Mutational analysis of a minibinder against ribosomal protein bL9

The target is large ribosomal subunit protein bL9 from Marinicella: MQVILLDKVQNLGDLGDVVDVKSGFARNYLIPQKMAARASTENIKAFEAQKAELIAKAEESLAAAKARAEALKDVRIAISANASPEGHLYGSVGPREISEKLTDSGYPVDASEVIMGEGPLKEVGEFTVNLSLYADVETDVIVVVEAIEEDA

The starting design is a 72-residue minibinder with four helices: SSYEKMELQKFLHHHNPEVLISMIKSPEGRRDLREFMMEQLGIEPTEESIRRMDRIFDEVVEEYEEEERRRQ

Computed backbone of the complex, before any changes:
Amino acid sequence: MQVILLDKVQNLGDLGDVVDVKSGFARNYLIPQKMAARASTENIKAFEAQKAELIAKAEESLAAAKARAEALKDVRIAISANASPEGHLYGSVGPREISEKLTDSGYPVDASEVIMGEGPLKEVGEFTVNLSLYADVETDVIVVVEAIEEDA
Amino acid sequence: SSYEKMELQKFLHHHNPEVLISMIKSPEGRRDLREFMMEQLGIEPTEESIRRMDRIFDEVVEEYEEEERRRQ
């Protein structure tokens, strides 16, 4: 099924692209969510009437995300956590902890933007953590997990 | 692997995760999303790769629902 994209879709295309997708996914998700419309002559014409506004909004969002990615590139943060003598955390360090530390360090980041495919961090060490800021816009930060020194 | 899971997480984050999670929970919706994701990531559909993708879907659903419970 050919559809015209009404927004940028991760791994599929940009706003205004005409792409082929499986009809089940298009009918059951993309079209009902207003992320795409069937690539009919009428729908393409309707898109052209809205095109300038949609593109301007998408360009603004993309530029903001790219600026954030540049500011975050190679940022290094340290998180102190309770750990065993072998360096295993009694808890874990996940997206919430990372986003809070980044935000507290002057880099506003939402927990949903922190992508951790192997799950939360469970040991002390240095880890590269991915941030996904906009569809197909991402950067990595360095998270250093350190053991909390116990009080004497 | 972690690449496929990360790409699914990114897709969900940027594209209405509530709706996509509901879709994954239905057999027809899961098939639609699986076929889409495997095609976009260039994954050849085999019995093993389909089983692996379904395991990733199960993991992502559980993580999403756990996080929703923690917000409440």
């Amino acid at each position: 099924m050919q559809v015209i994209l009404l927004d940028k879709v991760q791994n599929l295309g940009d706003l205004g692209d005409v792409v082929d997708v499986k009809s089940g996914f298009a009918r059951n998700y993309l079209i009902p969510q207003k992320m795409a419309a069937r690539a009919s002559t009428e729908n393409i014409k309707a898109f052209e009437a809205q095109k300038a506004e949609l593109i301007a909004k998408a360009e603004e969002s993309l530029a903001a995300a790219k600026a954030r990615a540049e500011a975050l590139k190679d940022v290094r943060i340290a998180i102190s956590a309770n750990a065993s003598p072998e360096g295993h955390l009694y808890g874990s360090v996940g997206p919430r902890e990372i986003s809070e530390k980044l935000t507290d360090s002057g880099y506003p980041v939402d927990a949903s933007e922190v992508i951790m495919g192997e799950g939360p961090l469970k040991e002390v060490g240095e880890f590269t953590v991915n941030l996904s800021l906009y569809a197909d816009v991402e950067t990595d930060v360095i998270v250093v997990v350190e053991a909390i020194e116990e009080d004497a | 692997s972690s690449y496929e899971k990360m790409e699914l997480q990114k897709f969900l984050h940027h594209h209405n995760p509530e709706v996509l999670i509901s879709m994954i929970k239905s057999p027809e919706g899961r098939r639609d999303l699986r076929e889409f994701m495997m095609e976009q990531l260039g994954i050849e559909p085999t019995e093993e790769s389909i089983r692996r993708m379904d395991r990733i879907f199960d993991e992502v659903v559980e993580e999403y629902e756990e996080e929703e419970r923690r917000r409440q």

The site spans two regions of the target. One presents the hydrophobic side chains of Leu12, Phe25 and Tyr29 alongside polar Asn11, Asn28 and Gln33. The other includes Ser112 to Glu118 and the strand residues Ser132, Tyr134 and Glu138. The binder's first helix reaches across both, while its second and third helices gather around target Phe25 and Tyr29.

Each variant is compared with the parent, the best design so far, which is replaced only when a variant improves on it. All structures and binding effects are computed and would need confirming by experiment.

Setting D32T/E67M against the parent gives a large predicted advantage to the parent. In the third helix, binder Asp32 hydrogen bonds to target Asn28 and rests against Gly24; in the fourth, Glu67 forms a salt bridge with target Arg96. Both mutations remove a carboxylate, and no reliable bound arrangement emerges, so neither can be blamed individually.

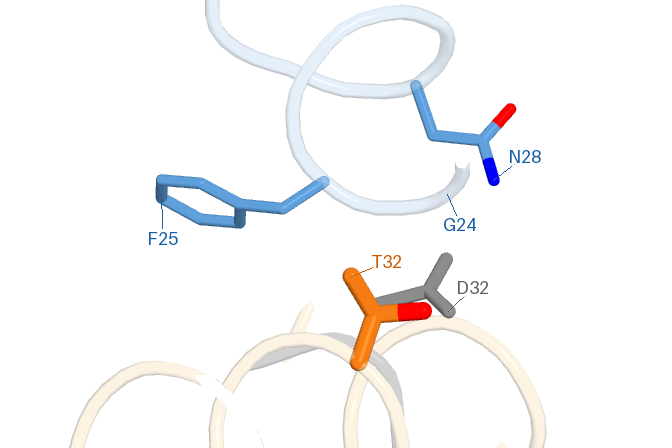
D32T overlaid on the parent's pose near target Gly24, Phe25 and Asn28, with the old side chain gray, the new one orange and target residues blue. In every panel, a dashed line is a polar contact in that particular model; the text counts only contacts that most of the models share.

The modelled interaction of H13K/H14N/L33V gains greatly in strength over the parent. In the first helix, Lys13 gives up histidine's hydrogen bonds to target Ser112 but reaches the backbone of Ser132 and Leu133. Its flexible, positive side chain may suit these carbonyls and the neighboring Glu113. Binder Asn14 keeps a hydrogen bond to target Ser132 while losing one to the Tyr134 backbone, and the smaller Val33 still touches target Phe25. The credit cannot be divided among the three, and all pass into the new parent.

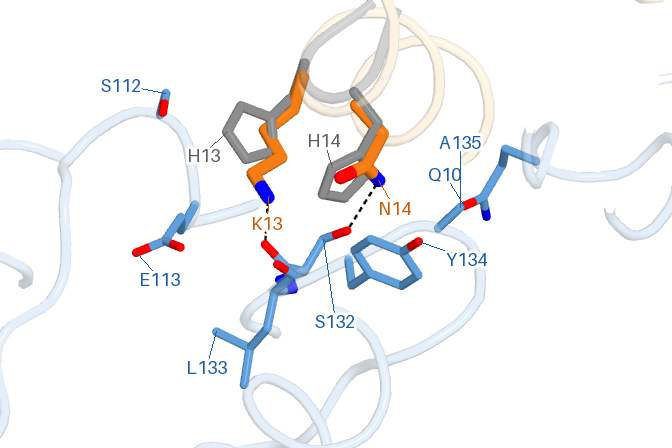
H13K and H14N with target Ser112, Glu113 and Ser132 to Ala135.

According to the model, K13W/D32N/V33Y probably impairs recognition of the target severely. Tryptophan replaces the lysine that bonds to the target backbone, tyrosine replaces the valine against target Phe25, and binder position 32 loses its charge. Two large rings might crowd the interface, but the complex is too uncertain to show this.

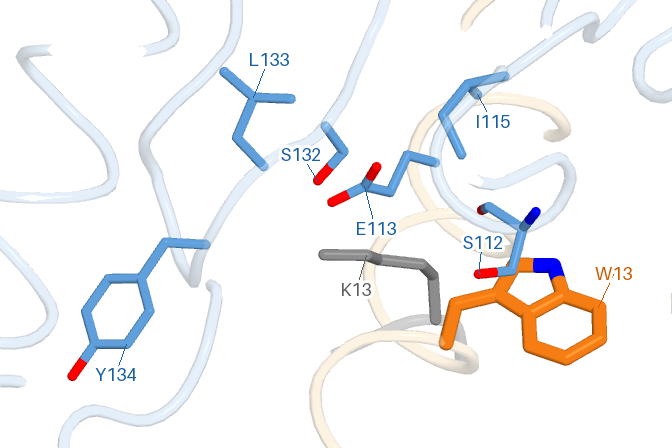
K13W overlaid on the parent's pose near target Ser112, Glu113 and Ser132.

When F11L/H15G is compared with the parent, its predicted binding is judged better. Binder Phe11 had packed against target Val9, Gln10 and Phe25, and His15, in the following loop, had hydrogen bonded to Gln10 and Tyr29. Their replacements only graze the target. However, binder Asn16 now bonds through its backbone to target Tyr29, and binder Gln40 to the backbone of target Asn11. Less bulk and a more flexible loop may let these neighbors settle closer. This variant becomes the parent.

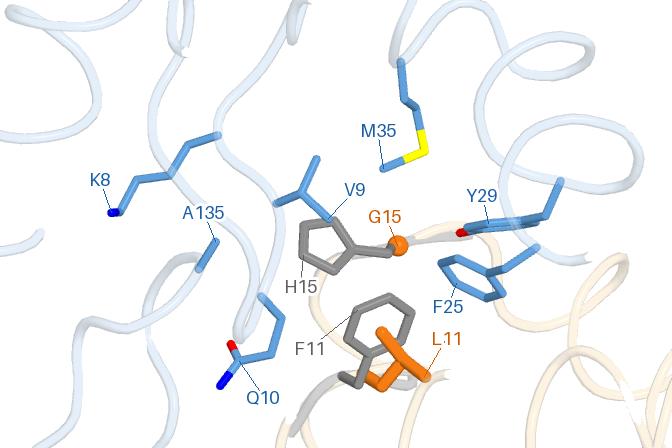
F11L and H15G with target Val9, Gln10, Phe25, Tyr29 and Met35.

One would expect F36L/E39D to bind much more weakly than the parent. In the third helix, Phe36 spans target Leu12, Val21 and Phe25, whereas leucine reaches only Phe25. Aspartate, one carbon shorter than Glu39, fails to hold the contact with target Lys22, and binder Val33 also leaves target Phe25. Both new side chains appear too short for their partners.

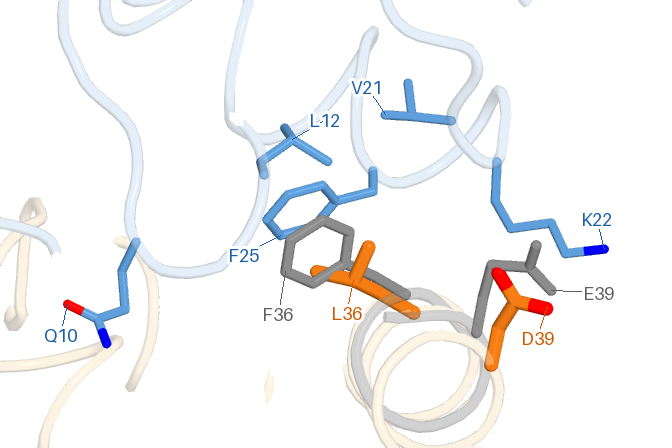
F36L and E39D with target Leu12, Val21, Lys22 and Phe25.

Q9Y/K13N/F36W is likely to be highly detrimental to predicted binding. Binder Tyr9 still lies on target Ile115 but loses glutamine's hydrogen bond to the Met116 backbone. Binder Asn13 bonds to target Ser112 and Ser132 but no longer to Leu133. Tryptophan at position 36, like leucine, retains only target Phe25, which suggests that this hydrophobic patch selects for shape as well as size.

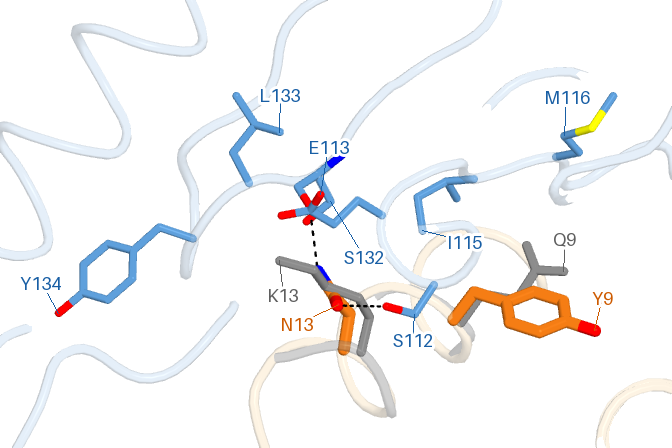
Q9Y and K13N with target Ser112, Ile115, Met116, Ser132 and Leu133.

For K5M/K13A/Q40S versus the parent, the prediction is a tie. Binder Met5 touches target Gly117 just as lysine did, but Ala13 and Ser40 lose the hydrogen bonds their predecessors made to the target backbone. The contacts do not explain why this costs so little, although alanine's preference for helices might compensate. The bonds from Lys13 and Gln40 seem dispensable in this combination. The parent is retained.

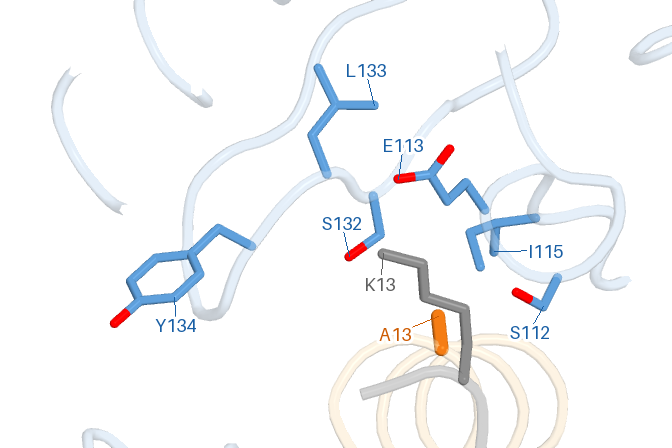
K13A with target Ser112, Glu113, Ile115 and Ser132.

The computed interaction of K10V/V19I/E39R loses much of the parent's strength, and its geometry is unresolved. Valine cannot reproduce the salt bridge from binder Lys10 to target Glu138, and arginine at position 39 would put a positive charge beside target Lys22. Either could outweigh the modest enlargement of binder Val19, which sits against target Tyr29 and Gln33.

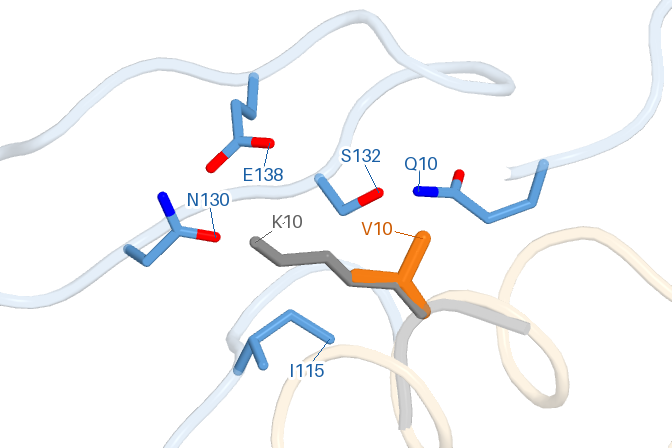
K10V overlaid on the parent's pose near target Gln10, Ile115 and Glu138.

In the model, S2Y/K10S/K13H probably does serious harm to recognition. Binder Tyr2 keeps serine's contacts with target Gly117 and Glu118, and the restored His13 bonds to target Ser112 and Ser132. Binder Ser10, however, forfeits the salt bridge to target Glu138 and scarcely reaches Ile115. Together with the previous variant, this suggests a role for lysine's length and charge, though neither isolates it.

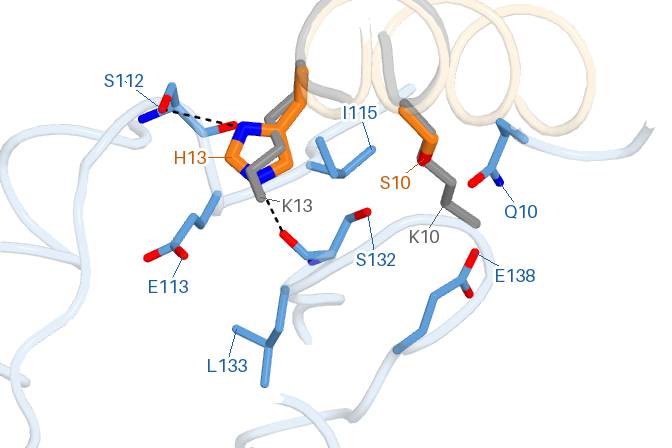
K10S and K13H with target Ser112, Ile115, Ser132 and Glu138.

Assessed against the parent, M6F/E7L/E35F is judged far worse in computed binding, with no dependable placement on the target. Binder Met6 fits among target Ile115, Gly117 and Asn130, where a rigid ring may be awkward. Leucine removes the repulsion expected between binder Glu7 and target Glu138, but also the hydrogen bond to target Asn11. Binder Glu35 had only brushed target Lys22.

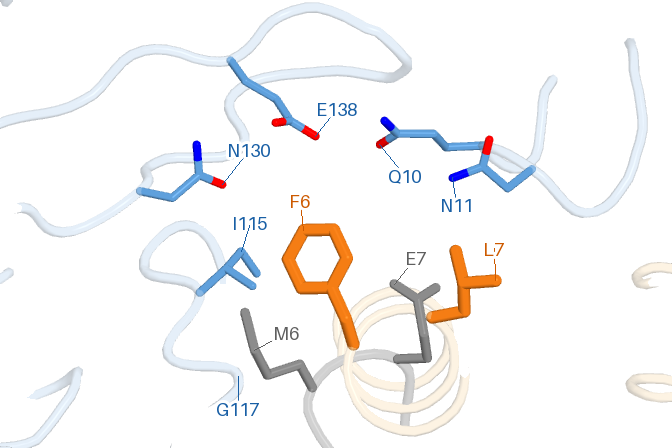
M6F and E7L with target Asn11, Ile115, Gly117, Asn130 and Glu138.

D32E/E39F/Q40F would be expected to bind far less tightly than the parent. Binder Glu32 preserves the hydrogen bond to target Asn28, so the phenylalanines are the likelier cause. Phe39 hardly meets target Lys22, Phe40 touches target Asn11 without bonding to it, and nearby Phe36 loses target Leu12. Aromatic rings seem ill suited to this polar edge.

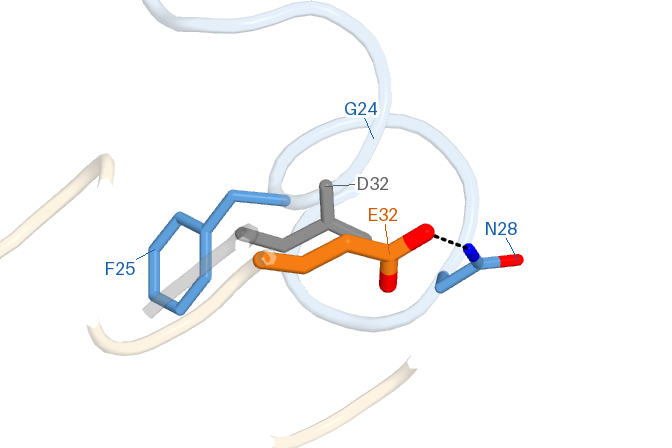
D32E with target Gly24, Phe25 and Asn28.

Relative to the parent, K5I/E7N/E67D is predicted to be very damaging to binding. Binder Lys5 had rested on target Gly117, and Glu67 is only marginally in touch with target Arg96 in this parent. Asparagine at position 7 remains polar but may be too short to reach target Asn11. Without a credible model of the complex, this remains conjecture.

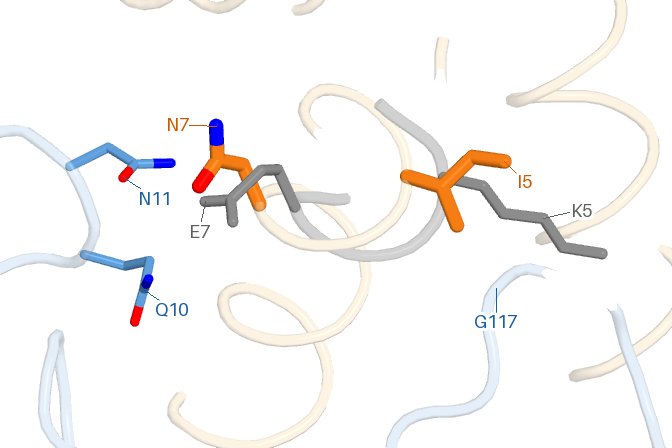
K5I and E7N overlaid on the parent's pose near target Gln10, Asn11 and Gly117.

Between L11F/V33M/L41A and the parent, the computed advantage lies heavily with the parent. The variant restores the original Phe11, lengthens the side chain facing target Phe25 and trims Leu41, which lies only just within reach of target Asn11. No clear binding mode results. Crowding near target Phe25 is possible, as is weaker packing within the binder.

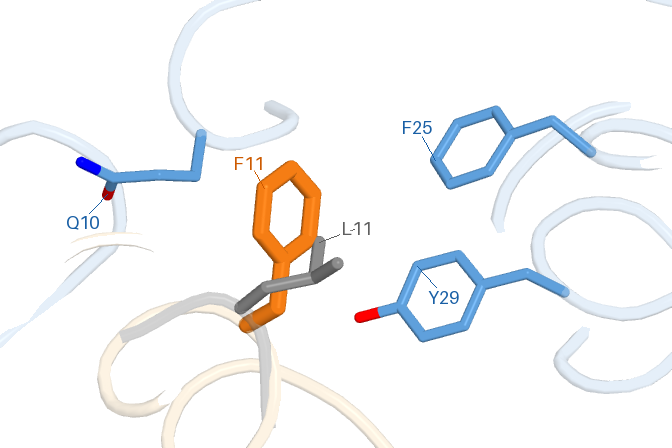
L11F with target Gln10, Phe25 and Tyr29.

The interaction predicted for E35H/E39M is far weaker than the parent's, with no settled orientation. Both mutations remove a negative charge from the third helix near target Lys22. Although neither glutamate forms a salt bridge there, their longer-range attraction may help position the helix.

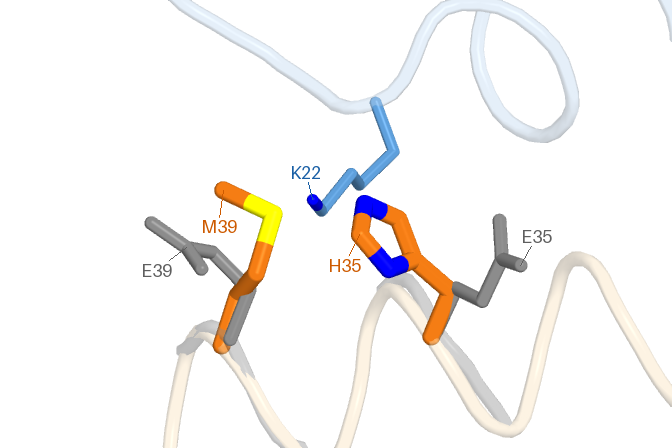
E35H and E39M overlaid on the parent's pose near target Lys22.

The model indicates that E7D/L20K probably impairs recognition greatly, and it cannot place the binder with any certainty. Aspartate keeps the charge of binder Glu7 but shortens its reach toward target Asn11. In the second helix, lysine puts a charge where Leu20 packed against the ring of target Tyr29, a setting that would normally favor a hydrophobic group.

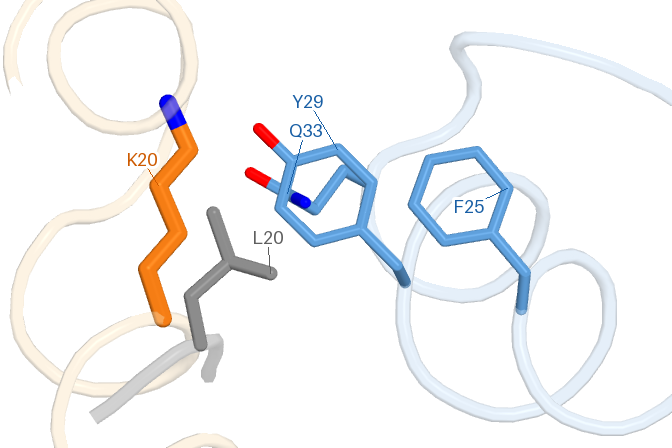
L20K with target Phe25, Tyr29 and Gln33.

The modelled binding of L11T/N14I is judged much worse than the parent's. Binder Thr11, like leucine, makes little contact. In the parent, Asn14 hydrogen bonds to target Gln10 and Ser132 and packs against Tyr134 and Ala135; isoleucine makes neither bond and touches Gln10 and Met35 instead. Losing this polar link between the two target regions is a plausible cause.

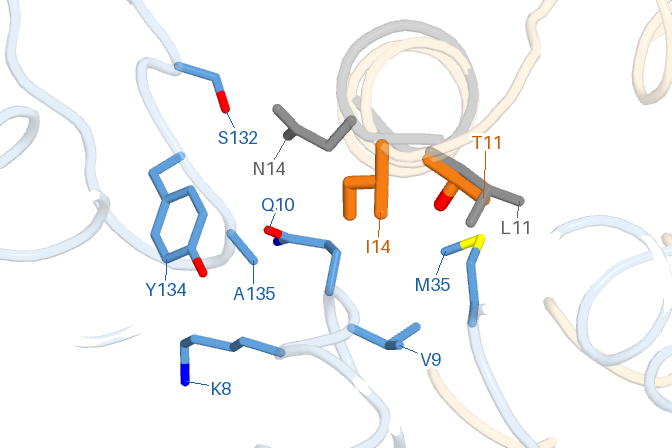
L11T and N14I with target Gln10, Met35, Ser132, Tyr134 and Ala135.

One would expect E7G/M23D to hold the target much more weakly than the parent does. Glycine loses the bond to target Asn11 and may loosen the first helix. Binder Asp23 gains a salt bridge to target Arg27 and a hydrogen bond to Asn28, but abandons methionine's packing on Tyr29. The binder shifts, and its first helix loses contacts with target Ile115, Gly117 and Asn130. The new salt bridge apparently cannot make up for these losses.

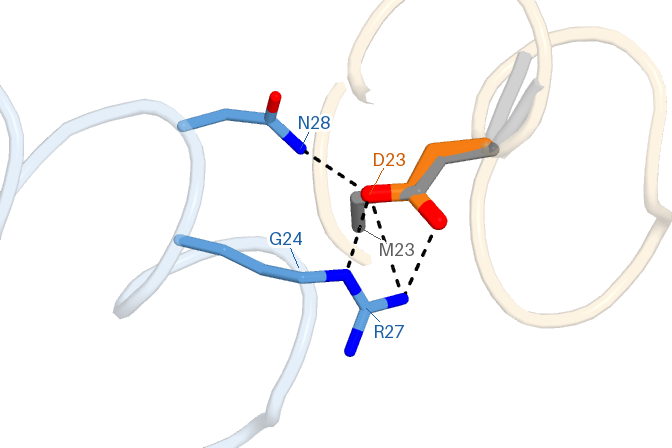
M23D near target Gly24, Arg27 and Asn28, with the parent overlaid on the variant's pose.

The best design overall carries F11L/H13K/H14N/H15G/L33V. It forms a well-defined modelled interface and is predicted to bind far better than the starting design: SSYEKMELQKLLKNGNPEVLISMIKSPEGRRDVREFMMEQLGIEPTEESIRRMDRIFDEVVEEYEEEERRRQ

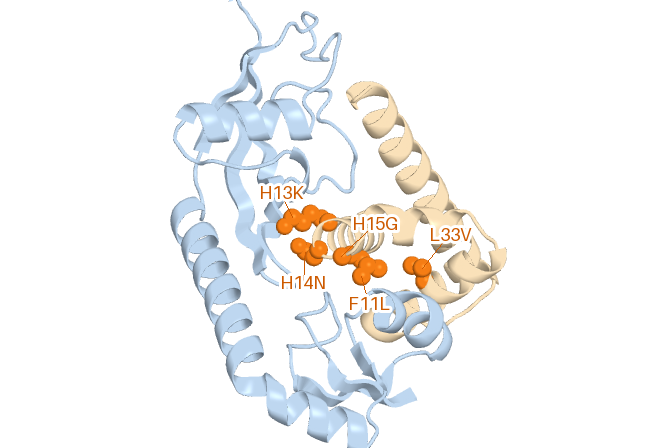
The final complex, with the target pale blue, the binder pale orange and the side chains that differ from the start shown as orange spheres.

Because every variant combines mutations, the preferences at individual positions are inferences. Along the first helix, the predictions favor flexible Met6 against target Ile115, a long polar Glu7 reaching target Asn11, positive Lys10 opposite target Glu138, and Asn14 bridging target Gln10 and Ser132. Position 13 accommodates lysine or alanine, while positions 11 and 15 do better together as leucine and glycine than with their original rings.

In the second and third helices, the predictions favor hydrophobic residues at 19, 20 and 23 around target Tyr29, compact Val33 against target Phe25, and phenylalanine at 36 covering target Leu12, Val21 and Phe25. Acidic residues suit position 32, by target Asn28, and positions 35 and 39, by target Lys22. They argue against adding aromatic bulk at polar edges, placing charges on target Tyr29, and shortening the side chains that reach target Asn11, Lys22 and Glu138 from positions 7, 39 and 10.